The target is the phosphocarrier protein NPr: MSESRRTCTIVNQRGLHARASAKFVNAVSVLPDGCSVRVAKDGNEAVGGSILGLMMLGAAKGDSVEIIVAGDETGTVLDRLCAMIDDGFGED

The starting binder is a nanobody (VHH): QLQLVESGGGLVQAGGSMRLSCAASGTGDISVMGWHRQAPGKQRELVAKIFIDWARYDDSVKGRFTISRDNTKNTVYLQMNSLKVEDTAVYYCAALTLDFPPREYWGQGTQVTVSS

Here is the predicted structure of the unmutated complex.
């Protein structure tokens, strides 16, 4: 089992609000069963599959979050999840 | 509101192939689309689902079934190869929208029958 981490910057105007968090959760829902995702900000951590958990991180435009992926194919999963964040969740 | 219409079902011999289609019409931002199936006397179970181009499959269909999506037409497909009698079921299309809370939509189902 391996774990990989990557820091991404929030670029969409409303940050990790409900719609953006739902998109992230949907992406996590189609990952392989052997893969787990967590998101961290300022010492707090949320499960990548929890919309409310992600929203409670309070990540706003300009904030950094750390994406933590454990299991199989962690590099590929990180690339795709961070690309979603870098694209601003298709917002703004 | 969103409506889902499945097509492509029918009778096929074991070892054969079949392609199901599901077209979504109406309003809504669709995020995840997928296929479930229900065999007689059993619970409805996930077959495959897709978000953008990421797909997840039930272990029983891996290597035999392929899910794909044409986002320009809001249509999802299920290519079923090497069909087995145990694949016999009503196949349902499902879609999840980007609502808060998320809204789930289902089609009416299409029968797939695999004969030996």
């Amino acid at each position: 089992m391996s774990e990989s981490r990557r820091t991404c910057t929030i670029v969409n105007q409303r940050g990790l609000h409900a719609r953006a968090s739902a998109k992230f959760v949907n992406a996590v829902s189609v990952l392989p069963d052997g893969c787990s995702v967590r998101v961290a900000k300022d010492g707090n951590e949320a499960v990548g599959g929890s919309i409310l958990g992600l929203m409670m991180l309070g990540a706003a435009k300009g904030d950094s979050v750390e994406i933590i992926v454990a299991g199989d194919e962690t590099g590929t999963v990180l690339d795709r999840l961070c690309a979603m964040i870098d694209d601003g969740f298709g917002e703004d | 509101q969103l409506q889902l219409v499945e097509s492509g079902g029918g009778l096929v011999q074991a070892g054969g192939s079949m392609r199901l289609s599901c077209a979504a019409s109406g309003t809504g931002d669709i995020s995840v689309m997928g296929w479930h199936r229900q065999a007689p006397g059993k619970q409805r179970e996930l077959v495959a689902k897709i978000f953008i181009d990421w797909a997840r499959y039930d272990d029983s269909v891996k290597g035999r079934f392929t899910i794909s999506r044409d986002n320009t037409k809001n249509t999802v497909y299920l290519q079923m190869n090497s069909l087995k009698v145990e694949d016999t079921a009503v196949y349902y299309c499902a879609a999840l929208t980007l609502d808060f809370p998320p809204r789930e939509y289902w089609g009416q189902g299409t029968q797939v029958t695999v004969s030996s």

Residues are numbered sequentially along each chain, without an antibody numbering scheme. The site on NPr is mostly helical. One stretch runs from A18 to V30, presenting the basic R19 and K23 and the polar N26, and leads into a loop carrying L31 and D33. Nearby lie NPr's I51, L52, R80, L81 and M84. The nanobody's CDR1 faces R19 and N26, its CDR2 gathers around V30, and its CDR3 reaches from K23 toward I51.

All structures and outcomes here are computed rather than measured, with each change in binding reflecting how a structure prediction model scores that variant's interface.

## Step 1: R56→K + L96→T

The binder's R56 rests against NPr's V30, hydrogen-bonds to the S29 backbone and forms a salt bridge with D33, while the binder's L96 only grazes N26. What happens when both side chains get smaller?

Predicted binding is improved, and this variant becomes the baseline. K56 keeps the V30 contact and the salt bridge without the hydrogen bond, and T96 makes no lasting contact. These contacts do not explain the gain, and this step cannot separate the two mutations.

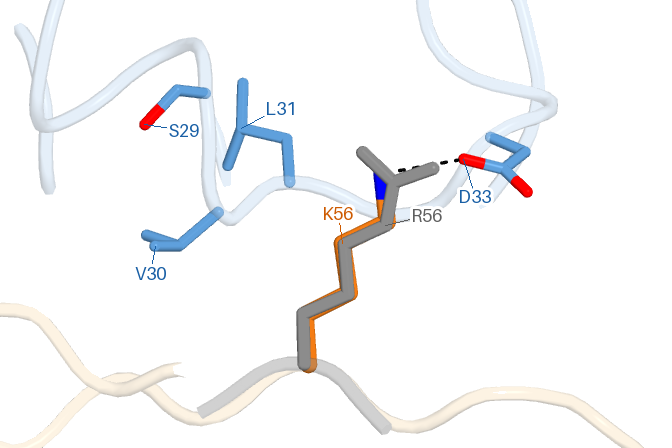
R56→K near NPr's S29, V30, L31 and D33, with the old side chain gray, the new one orange and target residues blue. Each close-up shows one of several predicted models, with close polar atoms joined by dashes; the text counts only contacts that most of the models share.

## Step 2: F51→R + L98→F

The binder's F51 lies across NPr's N26, A27, V30 and M84, and its L98 against R19, A22 and K23. Can CDR2 give up an aromatic ring while CDR3 acquires one?

The variant is far inferior by the score, and the baseline stays. No reliable binding pose emerges. Arginine may suit the largely nonpolar patch poorly, or phenylalanine may crowd the helix.

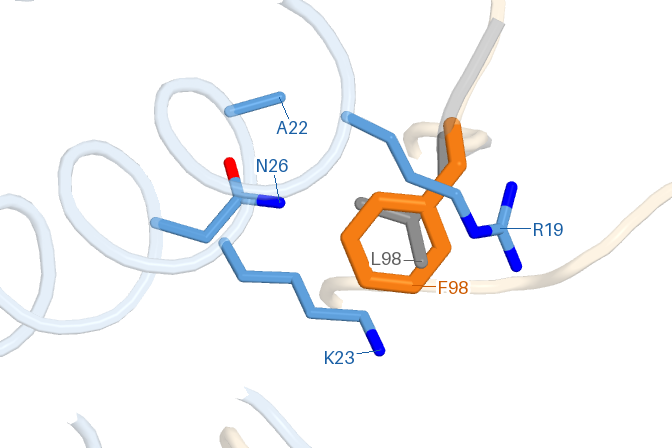
L98→F beside NPr's R19, A22, K23 and N26, with the variant laid onto the earlier design's pose.

## Step 3: D53→E + K56→A

In CDR2, D53 pairs with NPr's R80, while K56 pairs with D33 and touches V30. How does the interface take a longer acid together with the removal of a positive charge?

Predicted binding is sharply reduced, and neither mutation is kept. The binder cannot be placed with confidence. Alanine cannot form a salt bridge with D33, a plausible cause, although the longer reach of E53 could also contribute.

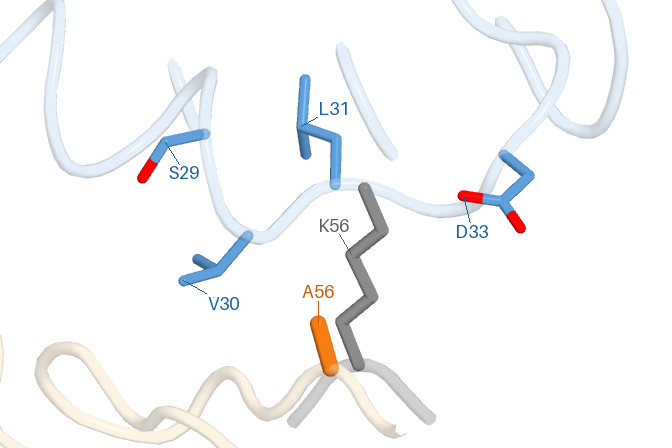
K56→A near NPr's S29, V30, L31 and D33.

## Step 4: V32→I

V32, in CDR1, leans on NPr's N26. Does one extra carbon matter here?

Predicted binding is essentially unchanged, so the baseline retains valine. I32 touches the same N26, which suggests that the added carbon fits but finds nothing new to do.

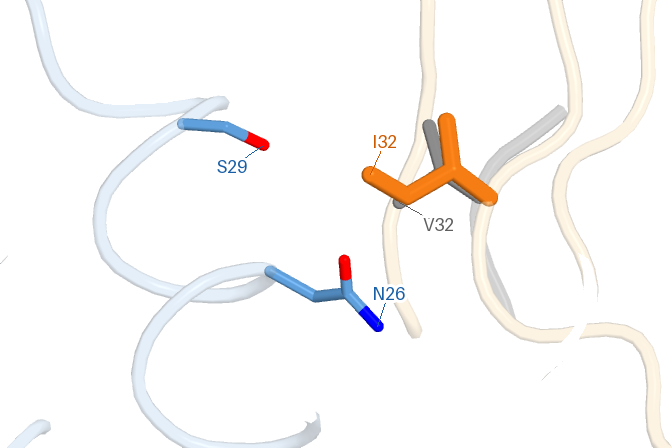
V32→I beside NPr's N26 and S29.

## Step 5: K56→Y

The binder's K56 offers its hydrocarbon stem to NPr's V30 and its charged tip to D33. Could tyrosine's ring and hydroxyl do those jobs?

The mutation is computed to be strongly unfavorable, and lysine stays. The pose is too uncertain to interpret, but this time position 56 alone is responsible. A rigid, neutral ring probably cannot replace a flexible chain that brings positive charge to an aspartate.

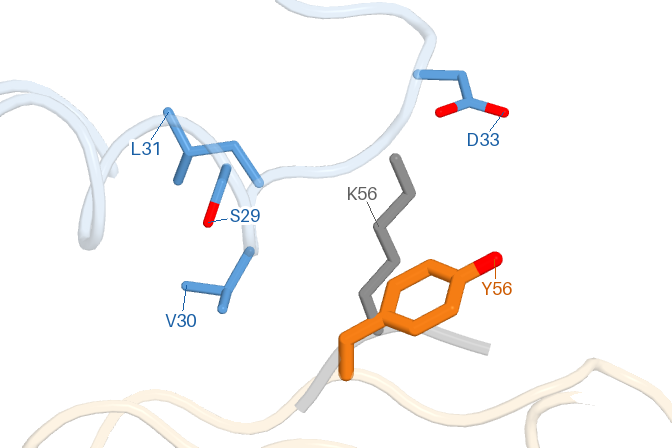
K56→Y near NPr's S29, V30, L31 and D33.

## Step 6: L98→D

In CDR3, L98 sits against NPr's R19, A22 and K23. What follows when this hydrophobic side chain becomes a small acid?

The mutation is expected to enhance affinity and joins the baseline. D98 still touches R19 and K23 and adds a hydrogen bond to N26, against which the binder's S31 now also packs. A small polar residue seems to suit these polar surroundings. The basic neighbors may help, although D98 forms no salt bridge in this model.

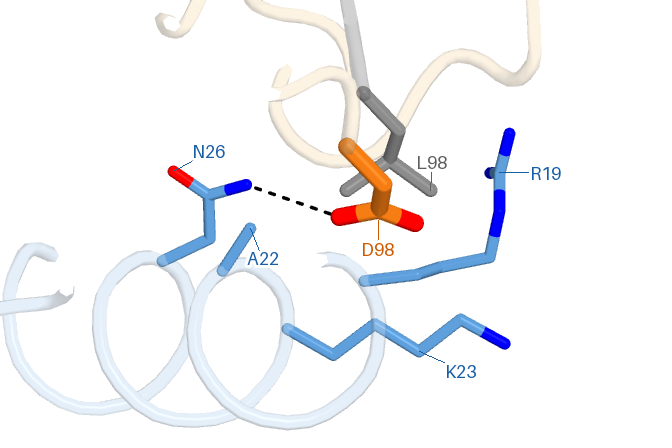
L98→D among NPr's R19, A22, K23 and N26.

## Step 7: F100→S + P102→G

Farther along CDR3, F100 covers NPr's A18, I51 and L52, and P102 also meets I51. How does a leaner, more flexible loop fare?

It is inferior by the score and is set aside. Neither new residue holds a contact with NPr, and the binder's S31 loses its packing against N26. Uncovering the hydrophobic patch is a likely cost, and replacing proline with glycine may also loosen the loop.

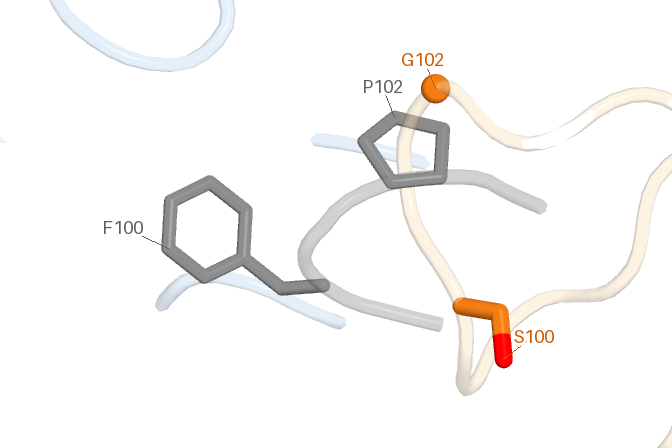
F100→S + P102→G, with the old binder laid onto the new pose and no target residue close enough to be drawn.

## Step 8: K56→R

The binder's K56 still touches NPr's V30 and pairs with D33. With T96 and D98 in place, does it matter if the original arginine returns?

Predicted binding is reduced, so lysine remains. R56 makes the same kinds of contact with the same partners, leaving the difference unexplained. The comparison does isolate a preference for lysine in this background, so charge alone is not the whole story.

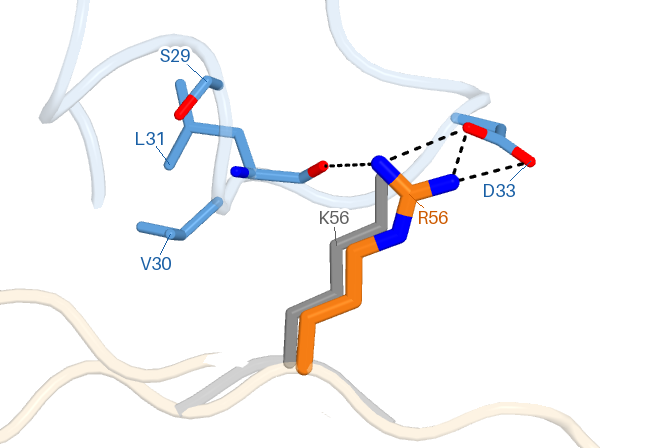
K56→R near NPr's S29, V30, L31 and D33.

## Step 9: K49→Y + D98→Y

K49, in CDR2, hydrogen-bonds to the backbone of NPr's S29 and touches V30. The binder's D98 contacts R19 and K23 and bonds to N26. Can tyrosines take over both roles?

The pair is computed to be highly unfavorable and is dropped. With no trustworthy pose to inspect, we can only infer that one or both rings are too bulky to preserve the hydrogen bonds along the helix.

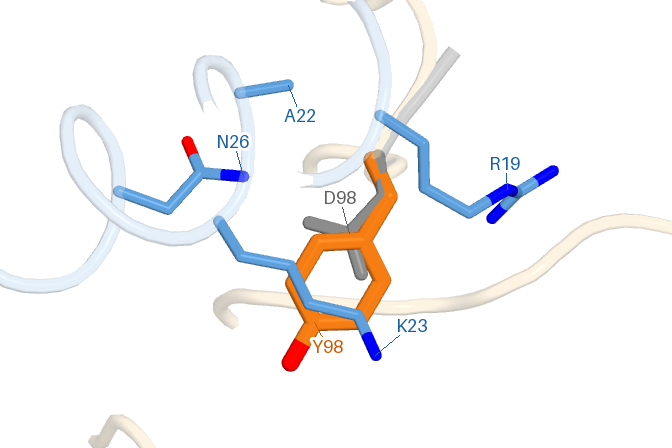
D98→Y beside NPr's R19, A22, K23 and N26, with the variant laid onto the earlier design's pose.

## Step 10: V32→I + K56→R

The binder's V32 contacts NPr's N26, and its K56 contacts V30 and D33. We have seen each of these conservative mutations alone, so what do they do together?

Predicted binding is greatly reduced, and the baseline stands. The pose becomes uncertain, so contacts cannot explain a loss larger than the separate results suggest. V32→I was tested alone before D98 arrived, and tolerance in one background may not carry over to another.

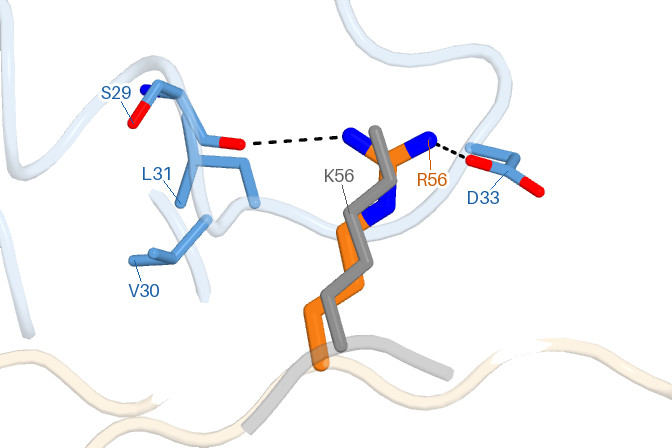
K56→R, from the paired mutation, near NPr's S29, V30, L31 and D33.

## Step 11: S31→D + T96→I

S31, in CDR1, touches and hydrogen-bonds to NPr's N26, which the binder's T96 just brushes. What comes of an acid at the first position and a hydrophobe at the second?

The combination is expected to reduce affinity and is not kept. Yet D31 retains the N26 interactions and gains packing and a salt bridge with K23, while I96 stays marginal. The binder's D98 loses its K23 contact, so the acids may compete for that lysine. A new salt bridge need not mean a net gain.

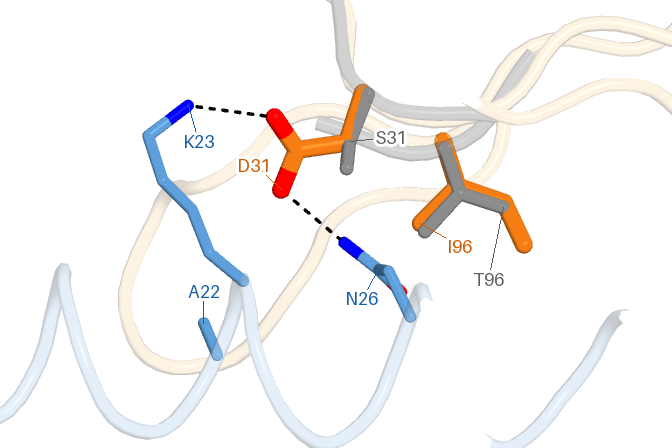
S31→D + T96→I near NPr's A22, K23 and N26.

## Step 12: D98→N + P102→L

The binder's D98 lies against NPr's R19 and K23 and bonds to N26, while its P102 touches I51. What if the acid becomes an amide and the proline a leucine?

The variant is far superior by the score and becomes the baseline. N98 keeps the K23 contact and the N26 hydrogen bond, and L102 meets I51. Elsewhere on the binder, T96 now bonds to N26, V32 reaches V30 and F51 reaches K23, while D53 loses its salt bridge to R80 and F100 leaves A18. Such scattered changes suggest that the whole interface settles differently, though neither mutation can be credited alone.

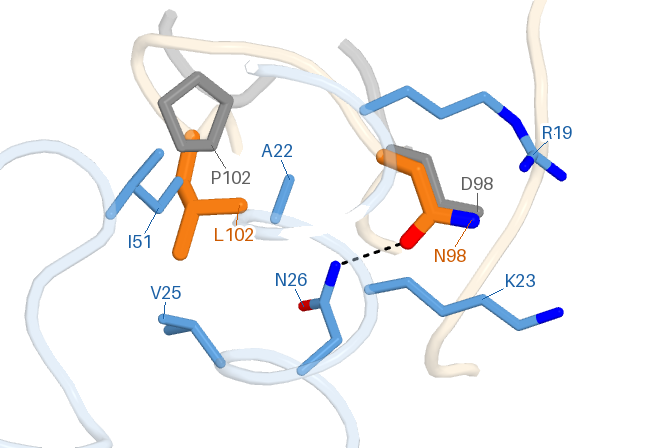
D98→N + P102→L with NPr's R19, A22, K23, V25, N26 and I51.

## Step 13: D29→I

D29, in CDR1, forms a salt bridge with NPr's R19. Can a hydrophobic side chain serve in its place?

The mutation is computed to be unfavorable, and aspartate stays. I29 does rest against R19, but that contact apparently fails to repay the lost pairing of charges.

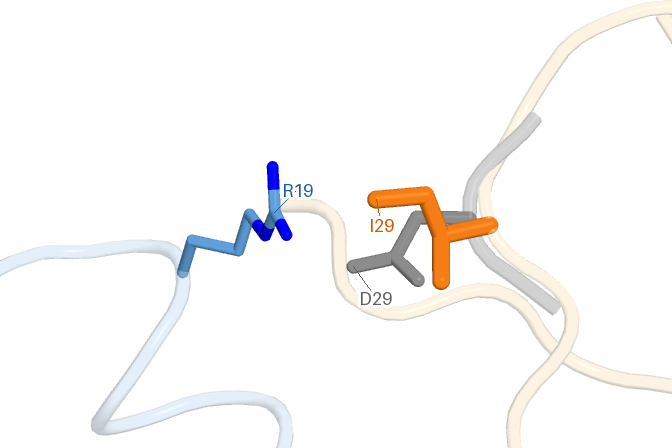
D29→I beside NPr's R19.

## Step 14: V32→G + F100→R

The binder's V32 now touches NPr's N26 and V30, and its F100 lies on I51 and L52. What happens when one side chain is removed and the other becomes charged?

Predicted binding is much reduced, leaving the baseline as it is. No dependable pose results. Glycine may leave a gap over the helix, and arginine would bring charge to a nonpolar patch.

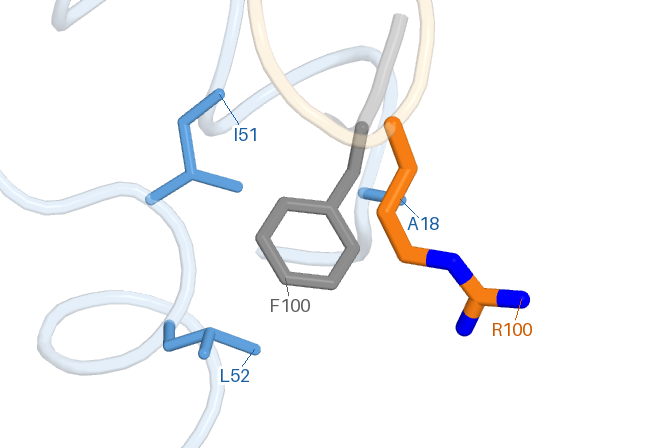
F100→R near NPr's A18, I51 and L52.

## Step 15: S31→T + L102→F

The binder's S31 bonds to NPr's N26, and its L102 touches I51. Is there room to enlarge both while keeping their general chemistry?

By the score this variant is far inferior, and both mutations are discarded. Its placement on NPr is unreliable. Threonine's extra methyl or phenylalanine's ring may disturb a close fit, but we cannot tell which.

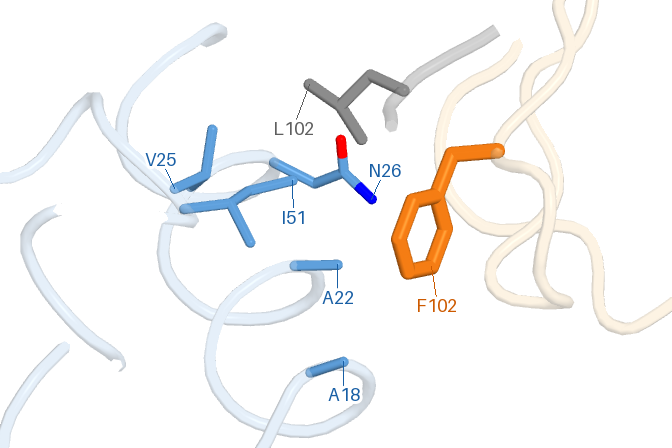
L102→F near NPr's A18, A22, V25, N26 and I51.

## Step 16: D29→S + N98→D

The binder's D29 pairs with NPr's R19, while its N98 touches K23 and bonds to N26. What is the effect of moving a negative charge from CDR1 to CDR3?

The move is expected to reduce affinity and is not carried forward. S29 has no stable partner. D98 keeps the contacts of N98 and adds a salt bridge to K23, but the binder's T96 loses its bond to N26. The losses seem to outweigh the new pairing.

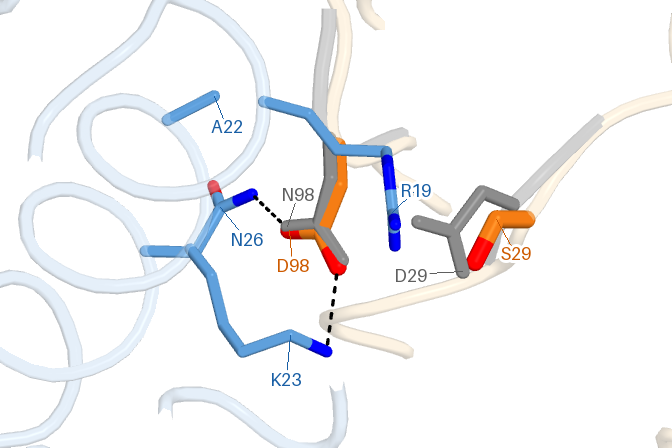
D29→S + N98→D with NPr's R19, A22, K23 and N26.

## Step 17: S31→Q + K56→W

The binder's S31 sits against NPr's N26, and its K56 spans V30 and D33. How do a longer polar side chain and a large aromatic one fare in these places?

They are computed to be very unfavorable, and the baseline holds. There is no convincing pose to read. Tryptophan, like tyrosine earlier, cannot supply a charge for D33, and glutamine may be too long for serine's place.

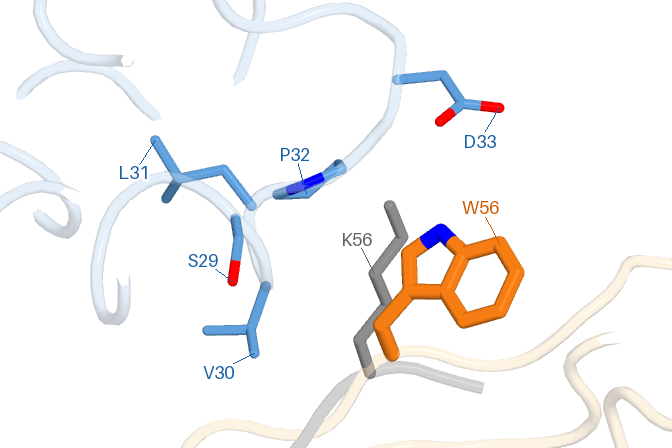
K56→W near NPr's S29, V30, L31, P32 and D33.

## What NPr asks of a binder

The best design is the baseline from step 12, far superior to the start by the score, carrying R56→K + L96→T + L98→N + P102→L: QLQLVESGGGLVQAGGSMRLSCAASGTGDISVMGWHRQAPGKQRELVAKIFIDWAKYDDSVKGRFTISRDNTKNTVYLQMNSLKVEDTAVYYCAATTNDFPLREYWGQGTQVTVSS

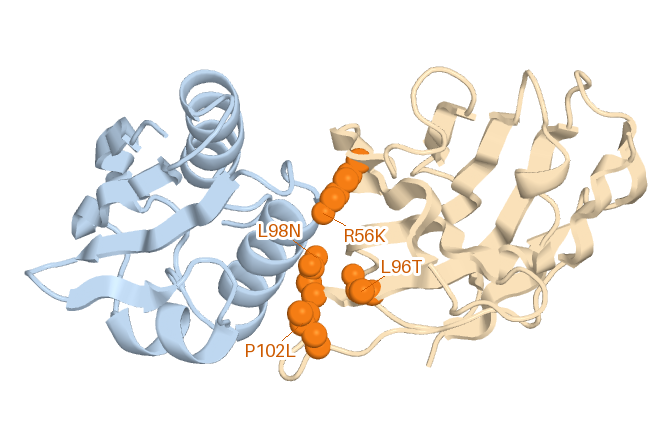
The whole final complex, with NPr pale blue, the binder pale orange and the side chains that differ from the start as orange spheres.

Around NPr's N26, the predictions favor compact hydrogen-bonding groups: the binder's S31, T96 and N98, joined by the backbone of T97. On either side they favor hydrophobic cover. The binder's F51 and W54 lie over A27, V30 and their neighbors, assisted by V32, while its F100 and L102 cover the patch at I51 and L52. W54 is never varied, so its role rests on modelled contacts alone.

Charge is favored at particular places: aspartate at binder position 29 for R19, and lysine at 56 for D33, with K49 bonding to the S29 backbone nearby. Other salt bridges appear less valuable, since the best design does without the one to R80 and both variants that add one to K23 score lower.

The predictions argue against replacing K56, even with arginine, and against removing the acid at 29. More tentatively, because the evidence comes from paired mutations, they discourage giving up the rings at 51 and 100, enlarging S31, stripping away V32, or placing aromatic side chains at 49, 98 or 102.